# Mutating a nanobody against an archaeal DUF167 protein

The target is a DUF167 domain-containing protein from a Thermoprotei archaeon.

Target sequence: MRPESEKVLEKSLEETPRGTRVRIVVRCEKPVEKLVVEGGELVYLTPEPAIHGRANAALKKFLLKIGFPEHQVSIVHGTRSRVKVVEIKNAGKEQVLEKLLKSLKEISHNI

Starting binder, a nanobody numbered sequentially along its chain: EVQLVESGGGLVQAGGSLRLSCVASGITISNNPMAWYRQPPGNERDWVATISSSRTWYADSVKGRFTVSRDNAKNTLYLQMNSLEPEDTATYYCWDSYNSIWGQGTLVTVSS

Folding the sequences together gives this model.
Amino acid sequence: MRPESEKVLEKSLEETPRGTRVRIVVRCEKPVEKLVVEGGELVYLTPEPAIHGRANAALKKFLLKIGFPEHQVSIVHGTRSRVKVVEIKNAGKEQVLEKLLKSLKEISHNI
Amino acid sequence: EVQLVESGGGLVQAGGSLRLSCVASGITISNNPMAWYRQPPGNERDWVATISSSRTWYADSVKGRFTVSRDNAKNTLYLQMNSLEPEDTATYYCWDSYNSIWGQGTLVTVSS
Repeated sequence: MRPESEKVLEKSLEETPRGTRVRIVVRCEKPVEKLVVEGGELVYLTPEPAIHGRANAALKKFLLKIGFPEHQVSIVHGTRSRVKVVEIKNAGKEQVLEKLLKSLKEISHNI
Repeated sequence: EVQLVESGGGLVQAGGSLRLSCVASGITISNNPMAWYRQPPGNERDWVATISSSRTWYADSVKGRFTVSRDNAKNTLYLQMNSLEPEDTATYYCWDSYNSIWGQGTLVTVSS
């Protein structure tokens, strides 16, 4: 039986002709930056305020840290919303799943 | 050329106090969420405290004993550590959330 986190990740990912899209809920003004699974959603927590693209910038930098090159990453929906869709170009669903799952498992080492 | 440099660590007896500093250069930290983390010997890095433009947060293990603050004029983050216990022994790191930059760390040793 797959862990709940892996099932949520699979549901949050959609492979497209250009790469993979990731649905992420962003929660601002949290004490620690991390990626978690809560309430059946993939959630990015950040200390950043919910103003003028700061959370978006933090999310993109976080994705770079876990291995997604900046030029491959864009927020394609929800730029002004807590629910965002990020596109990772030229990356398959399994590739993206592996990196996100590793980040979920390694949270204690980084944050 | 961006750096965070911690200082103020050292050897202190249990019950004592230390004030850690983290000086930023090449960036301005006054509006960035900033944090202190610590890594006990042989263990993983643990979150200690966070300060944002509007509020502070503390780990339960340090709440009431530690205070995070900053001085915008000096571009410096502080951690005031009171009532130190041997369990507080660790290398303490400063973290800039916005720029994703760690400091080099400063060692705090609390003797019983």

All structures here are computer models, and all effects on binding are predicted from them rather than measured.

## 1. P33→K

The binder's P33, in CDR1, rests against target P47 and E48. How is predicted binding affected by P33→K?

Negatively, compared with the starting design, which remains the reference. The variant cannot be placed reliably on the target. A long, charged lysine may fit poorly where the compact proline ring sits.

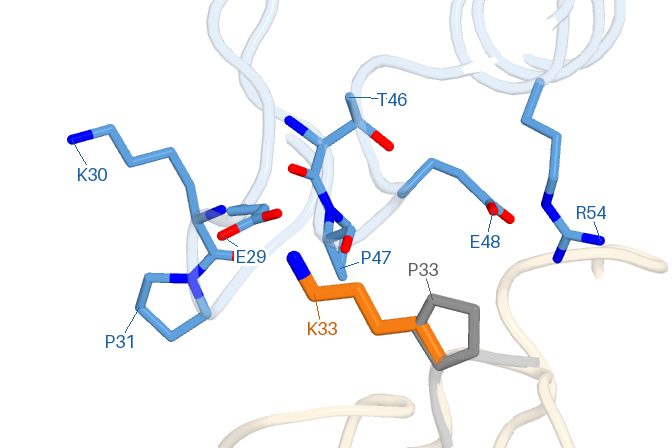
P33→K near target P47 and E48, with the old side chain gray, the new one orange and target residues blue. These views use one predicted model apiece and draw its polar contacts as dashes; the text follows the consensus of the predictions, so the two can differ.

## 2. Y98→Q

In CDR3, Y98 lies against target R54, and its backbone hydrogen-bonds to target K61. Is Y98→Q a help, a hindrance, or neither for predicted binding?

Neither, really, so the reference stands. Q98 makes backbone hydrogen bonds to target E48 and K61, while binder W95 and S97 gain contacts with target P47 and E48, respectively. These may offset the lost ring.

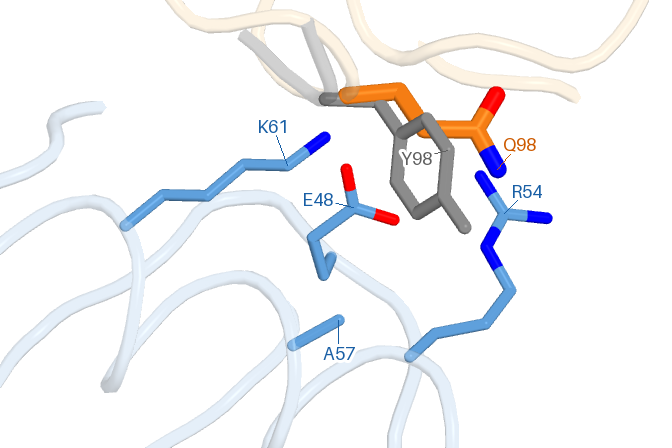
Y98→Q with target E48, R54, A57 and K61.

## 3. W57→D

W57, in CDR2, covers target E29, K30 and P31. Does W57→D impair binding?

Yes, predicted binding is impaired, and tryptophan stays. No convincing bound arrangement emerges. Aspartate probably offers too little surface to this loop, and its charge may repel target E29.

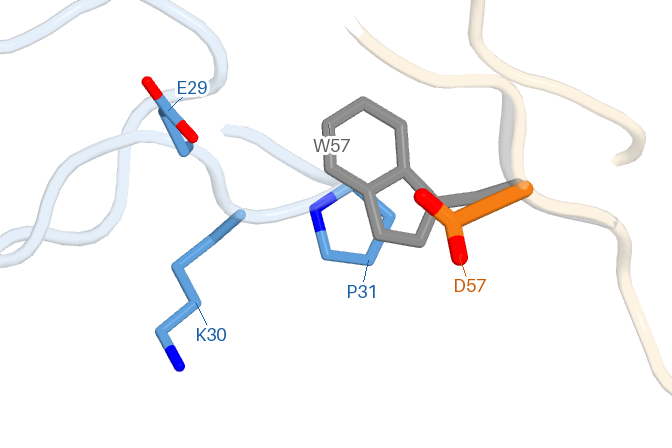
W57→D with target E29, K30 and P31.

## 4. W57→P

Proline now replaces the same tryptophan beside target E29, K30 and P31. Does W57→P favour binding or disfavour it?

The prediction disfavours it, and the mutation is dropped. The binder's placement is again uncertain. Proline is nonpolar, but likely lacks the reach of an aromatic ring and may distort the backbone.

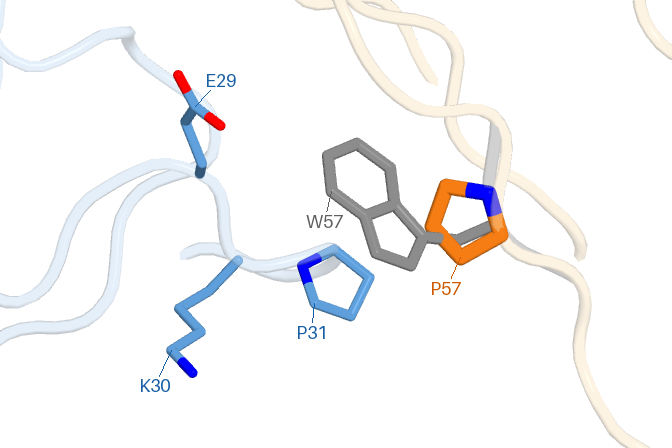
W57→P with target E29, K30 and P31.

## 5. S53→V

S53, in CDR2, has no consistent contact with the target. True or false: S53→V strengthens binding.

True, predicted binding improves greatly, and this variant becomes the reference. V53 has no consistent contact either, but binder W95 now meets target E33 and P47, and binder S97 also meets target P47. The effect may be indirect, since contacts at position 53 do not explain it.

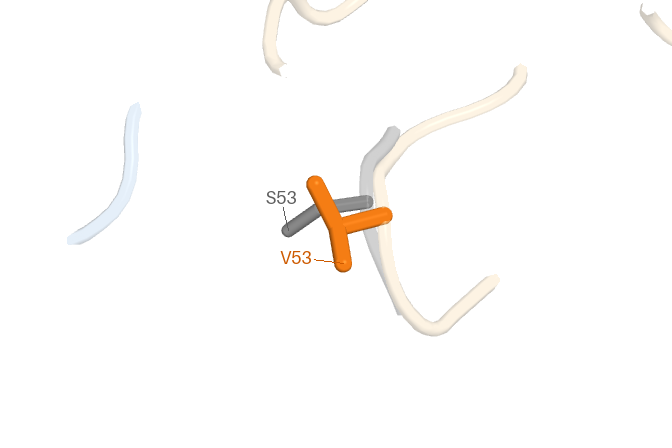
S53→V, with no target residue near enough to draw.

## 6. W95→R

W95, in CDR3, leans on target E33 and P47. How is modelled binding affected by W95→R?

Positively, so R95 joins V53 in the reference. The binder shifts, and R95 lies against target H109. Binder T50 and S52 now reach target P47, and binder V53 reaches target P49. Binder N32 loses its hydrogen bond to target R54, and binder S97 leaves target P47 and E48. Removing the bulky ring may let CDR2 settle onto the target's prolines.

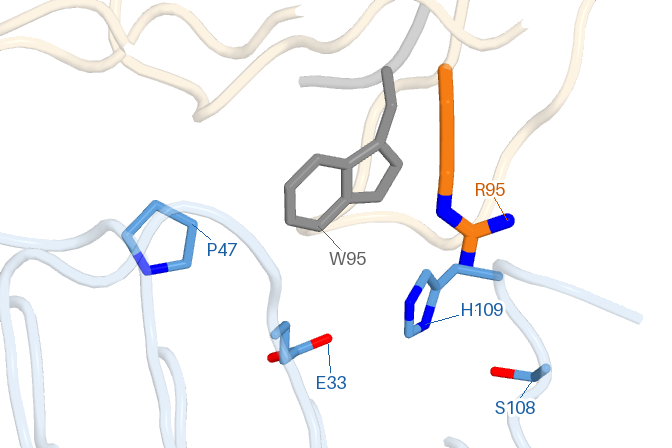
W95→R with target E33, P47, S108 and H109.

## 7. S54→N

S54, in CDR2, touches target P49. What is your verdict on S54→N: a help, a hindrance, or neither?

Neither, by prediction, and serine stays. N54 only grazes target E29 and P49. Binder R55 gains contact with target E29 while binder Y98 loses target A58, possibly an even trade.

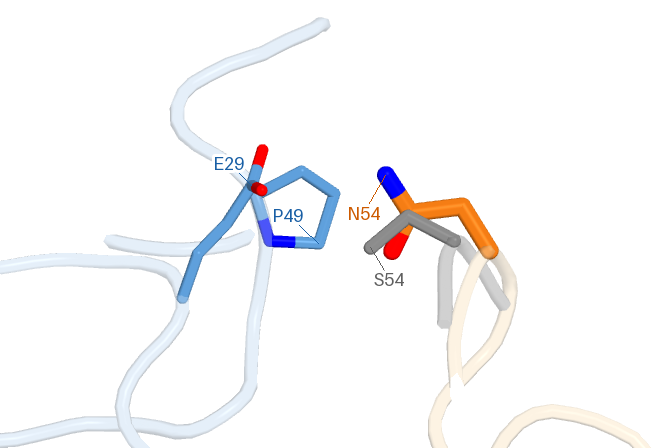
S54→N with target E29 and P49.

## 8. S52→Y

S52, also in CDR2, sits against target P47. Does S52→Y impair binding?

Yes, computed binding is weaker, and the reference holds. Y52 touches target P47 and E48 and hydrogen-bonds to target E48 and R54. Despite further gains elsewhere, binder N31, P33 and T50 lose contacts with target R54, E48 and P47, respectively. The large ring seems to displace its neighbours, so new hydrogen bonds need not mean a better interface.

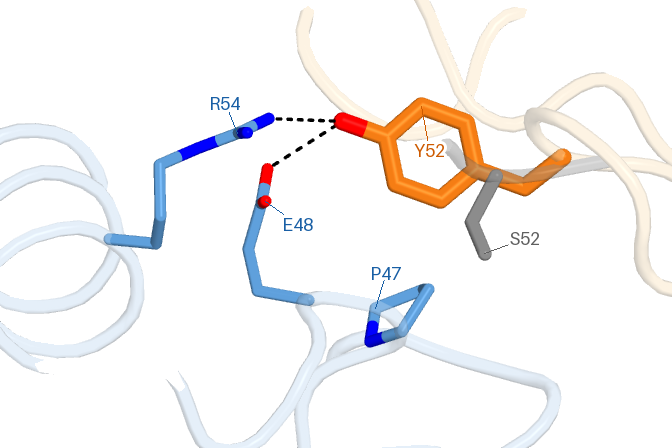
S52→Y with target P47, E48 and R54.

## 9. S100→N

S100, in CDR3, just brushes target K65. Does S100→N favour predicted binding or disfavour it?

Neither, it seems, and the mutation is not kept. N100 has the same faint contact, suggesting that either small polar residue serves here.

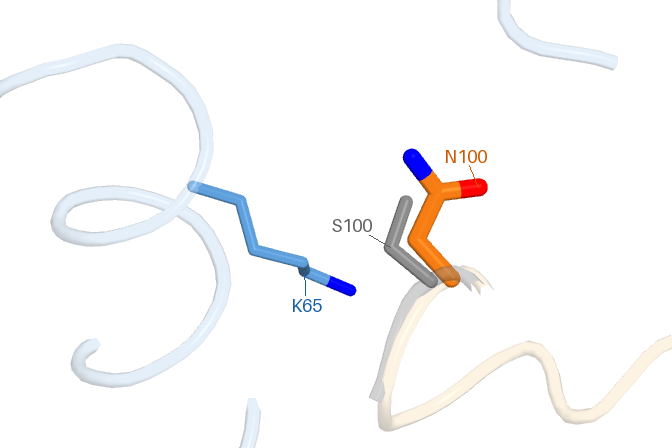
S100→N with target K65.

## 10. W57→N

In the current reference, binder W57 contacts target P47 as well as E29, K30 and P31. True or false: W57→N strengthens binding.

False; predicted binding gets much weaker, so tryptophan remains. The variant finds no dependable position on the target. Asparagine is neutral, which suggests that lost surface matters here even without charge repulsion.

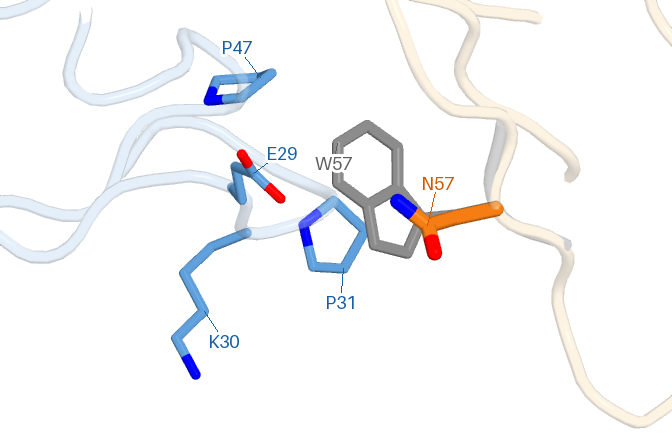
W57→N with target E29, K30, P31 and P47.

## 11. W57→A

Alanine trims binder W57, which spans target E29, K30, P31 and P47, to a methyl group. How is predicted binding affected by W57→A?

Very negatively, and the reference is unchanged. The modelled complex is too uncertain to interpret. A methyl group presumably cannot bridge the two target loops.

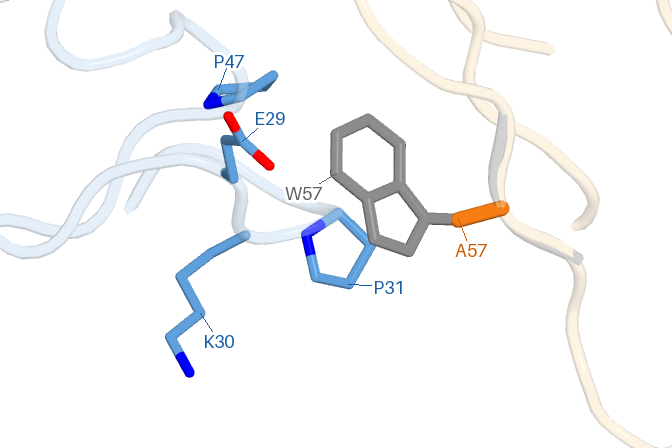
W57→A with target E29, K30, P31 and P47.

## 12. S97→T

The backbone of S97, in CDR3, hydrogen-bonds to target K65. Is S97→T a help, a hindrance, or neither?

A help to predicted binding, and the reference now carries V53, R95 and T97. The backbone bond persists and nothing new appears, so contacts do not explain the gain. Threonine's branched side chain might steady the loop.

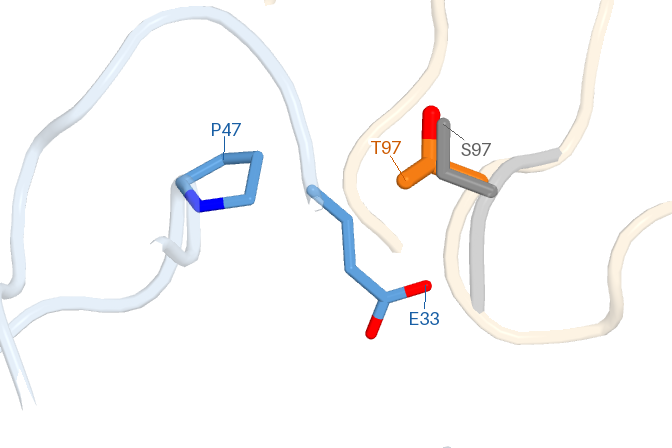
S97→T with target E33 and P47.

## 13. T50→F

T50, in CDR2, touches target P31 and P47 and hydrogen-bonds to the backbone of that P31. Does T50→F impair binding?

Yes, predicted binding is severely impaired, and threonine stays. F50 contacts target E29, K30, P31, P47 and I111, but lacks the hydrogen bond. The binder shifts and makes some new contacts, while its W47, V53 and W57 lose target V32, R54 and E29, respectively. The ring probably wedges into a space suited to a small polar residue.

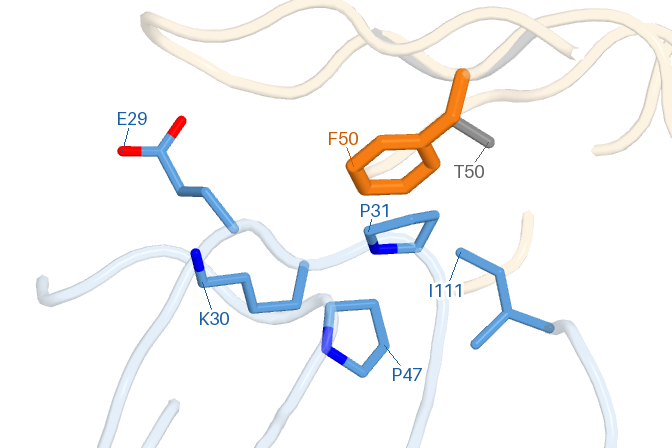
T50→F with target E29, K30, P31, P47 and I111.

## 14. N31→Q

N31, in CDR1, hydrogen-bonds through its backbone to target R54. Does N31→Q favour modelled binding or disfavour it?

Neither, it seems, so asparagine stays. Q31 keeps that bond and adds a side-chain bond to the same arginine. The cost of immobilising a flexible glutamine may cancel the benefit.

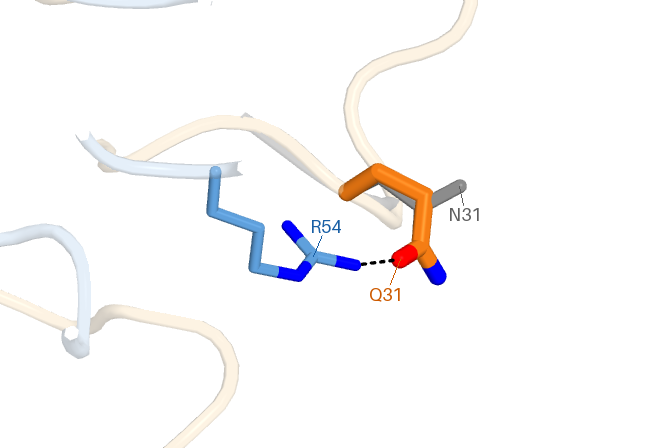
N31→Q with target R54.

## 15. V53→A

Binder V53 now rests on target P49 and R54. True or false: V53→A strengthens binding.

False; binding is predicted to be far weaker, and valine is retained. A53 loses target P49 and only skims target R54. Together with the earlier serine, this suggests that the position benefits from valine's branched, nonpolar bulk.

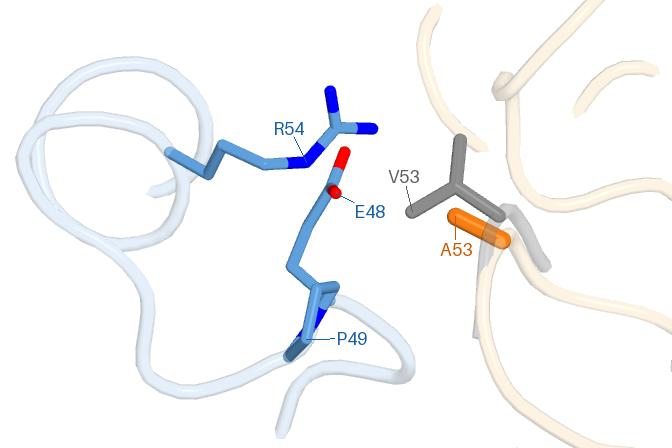
V53→A with target E48, P49 and R54.

## 16. P33→N

Binder P33 still lies against target P47 and E48. How is computed binding affected by P33→N?

Very negatively, so proline stays. N33 still touches target P47, but trades packing against target E48 for a hydrogen bond. As with lysine, losing proline's shape and rigidity is the likely cost.

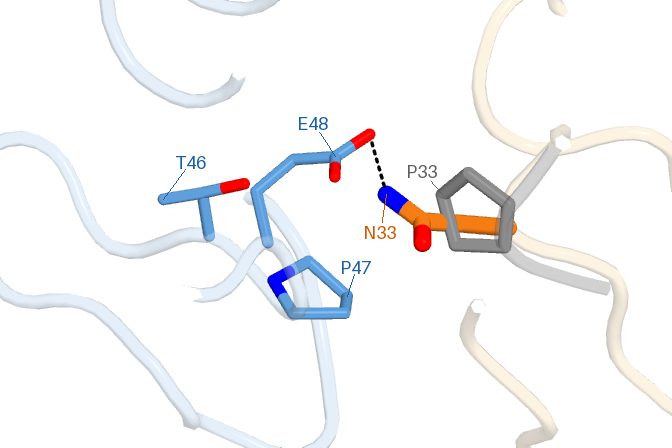
P33→N with target T46, P47 and E48.

## 17. W57→F

Binder W57 covers target E29, K30, P31 and P47. What is your verdict on W57→F: a help, a hindrance, or neither?

Neither, really: predicted binding is similar, and the reference keeps tryptophan. F57 holds target E29, K30 and P31 but not P47, and binder T50 stops packing against target P31. A broad aromatic face is probably what aspartate, proline, asparagine and alanine lack.

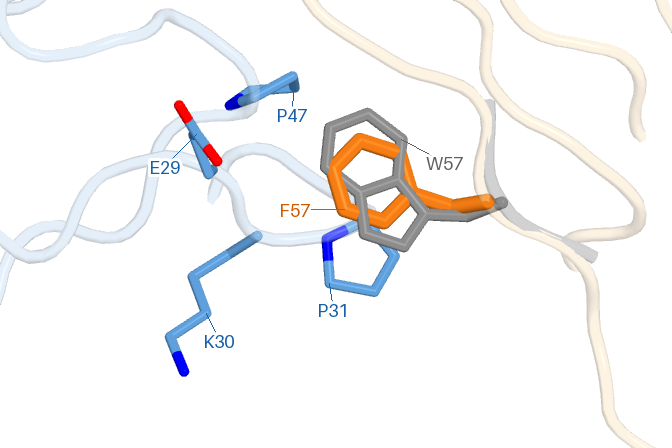
W57→F with target E29, K30, P31 and P47.

## What this target wants from a binder

The best design carries S53→V, W95→R and S97→T. Its predicted binding is far better than the starting design's, and its interface is modelled with confidence.

Final sequence: EVQLVESGGGLVQAGGSLRLSCVASGITISNNPMAWYRQPPGNERDWVATISVSRTWYADSVKGRFTVSRDNAKNTLYLQMNSLEPEDTATYYCRDTYNSIWGQGTLVTVSS

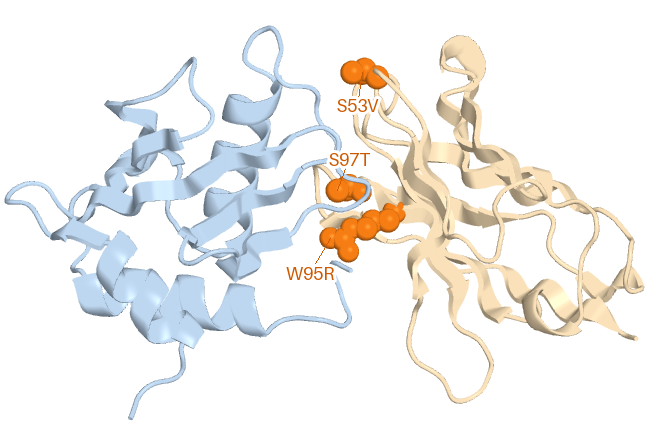
The final complex, with the target pale blue, the binder pale orange and the mutated side chains as orange spheres.

The predictions favour a close fit over the target's loop prolines, P31, P47 and P49. On the binder, that means an aromatic ring at 57, proline at 33, branched nonpolar valine at 53, a small residue at 52, and threonine at 50 to hydrogen-bond with the target backbone. Framework W47 and W102, neither of them varied, add packing against target P31 and V32, and target H109, respectively.

In CDR3, the predictions favour arginine over tryptophan at 95 and threonine over serine at 97, perhaps through their effects on positioning. Binder T97, Y98 and S100 hydrogen-bond to target K65, the first two through their backbones. Binder positions 31, 54, 98 and 100 tolerate the amide side chains tried, without predicted gain.

The changes to avoid in the binder are bulky rings at 50 or 52, a smaller residue at 53, a small non-aromatic residue at 57, and lysine or asparagine at 33. In these models, extra hydrogen bonds do not make up for disturbed packing.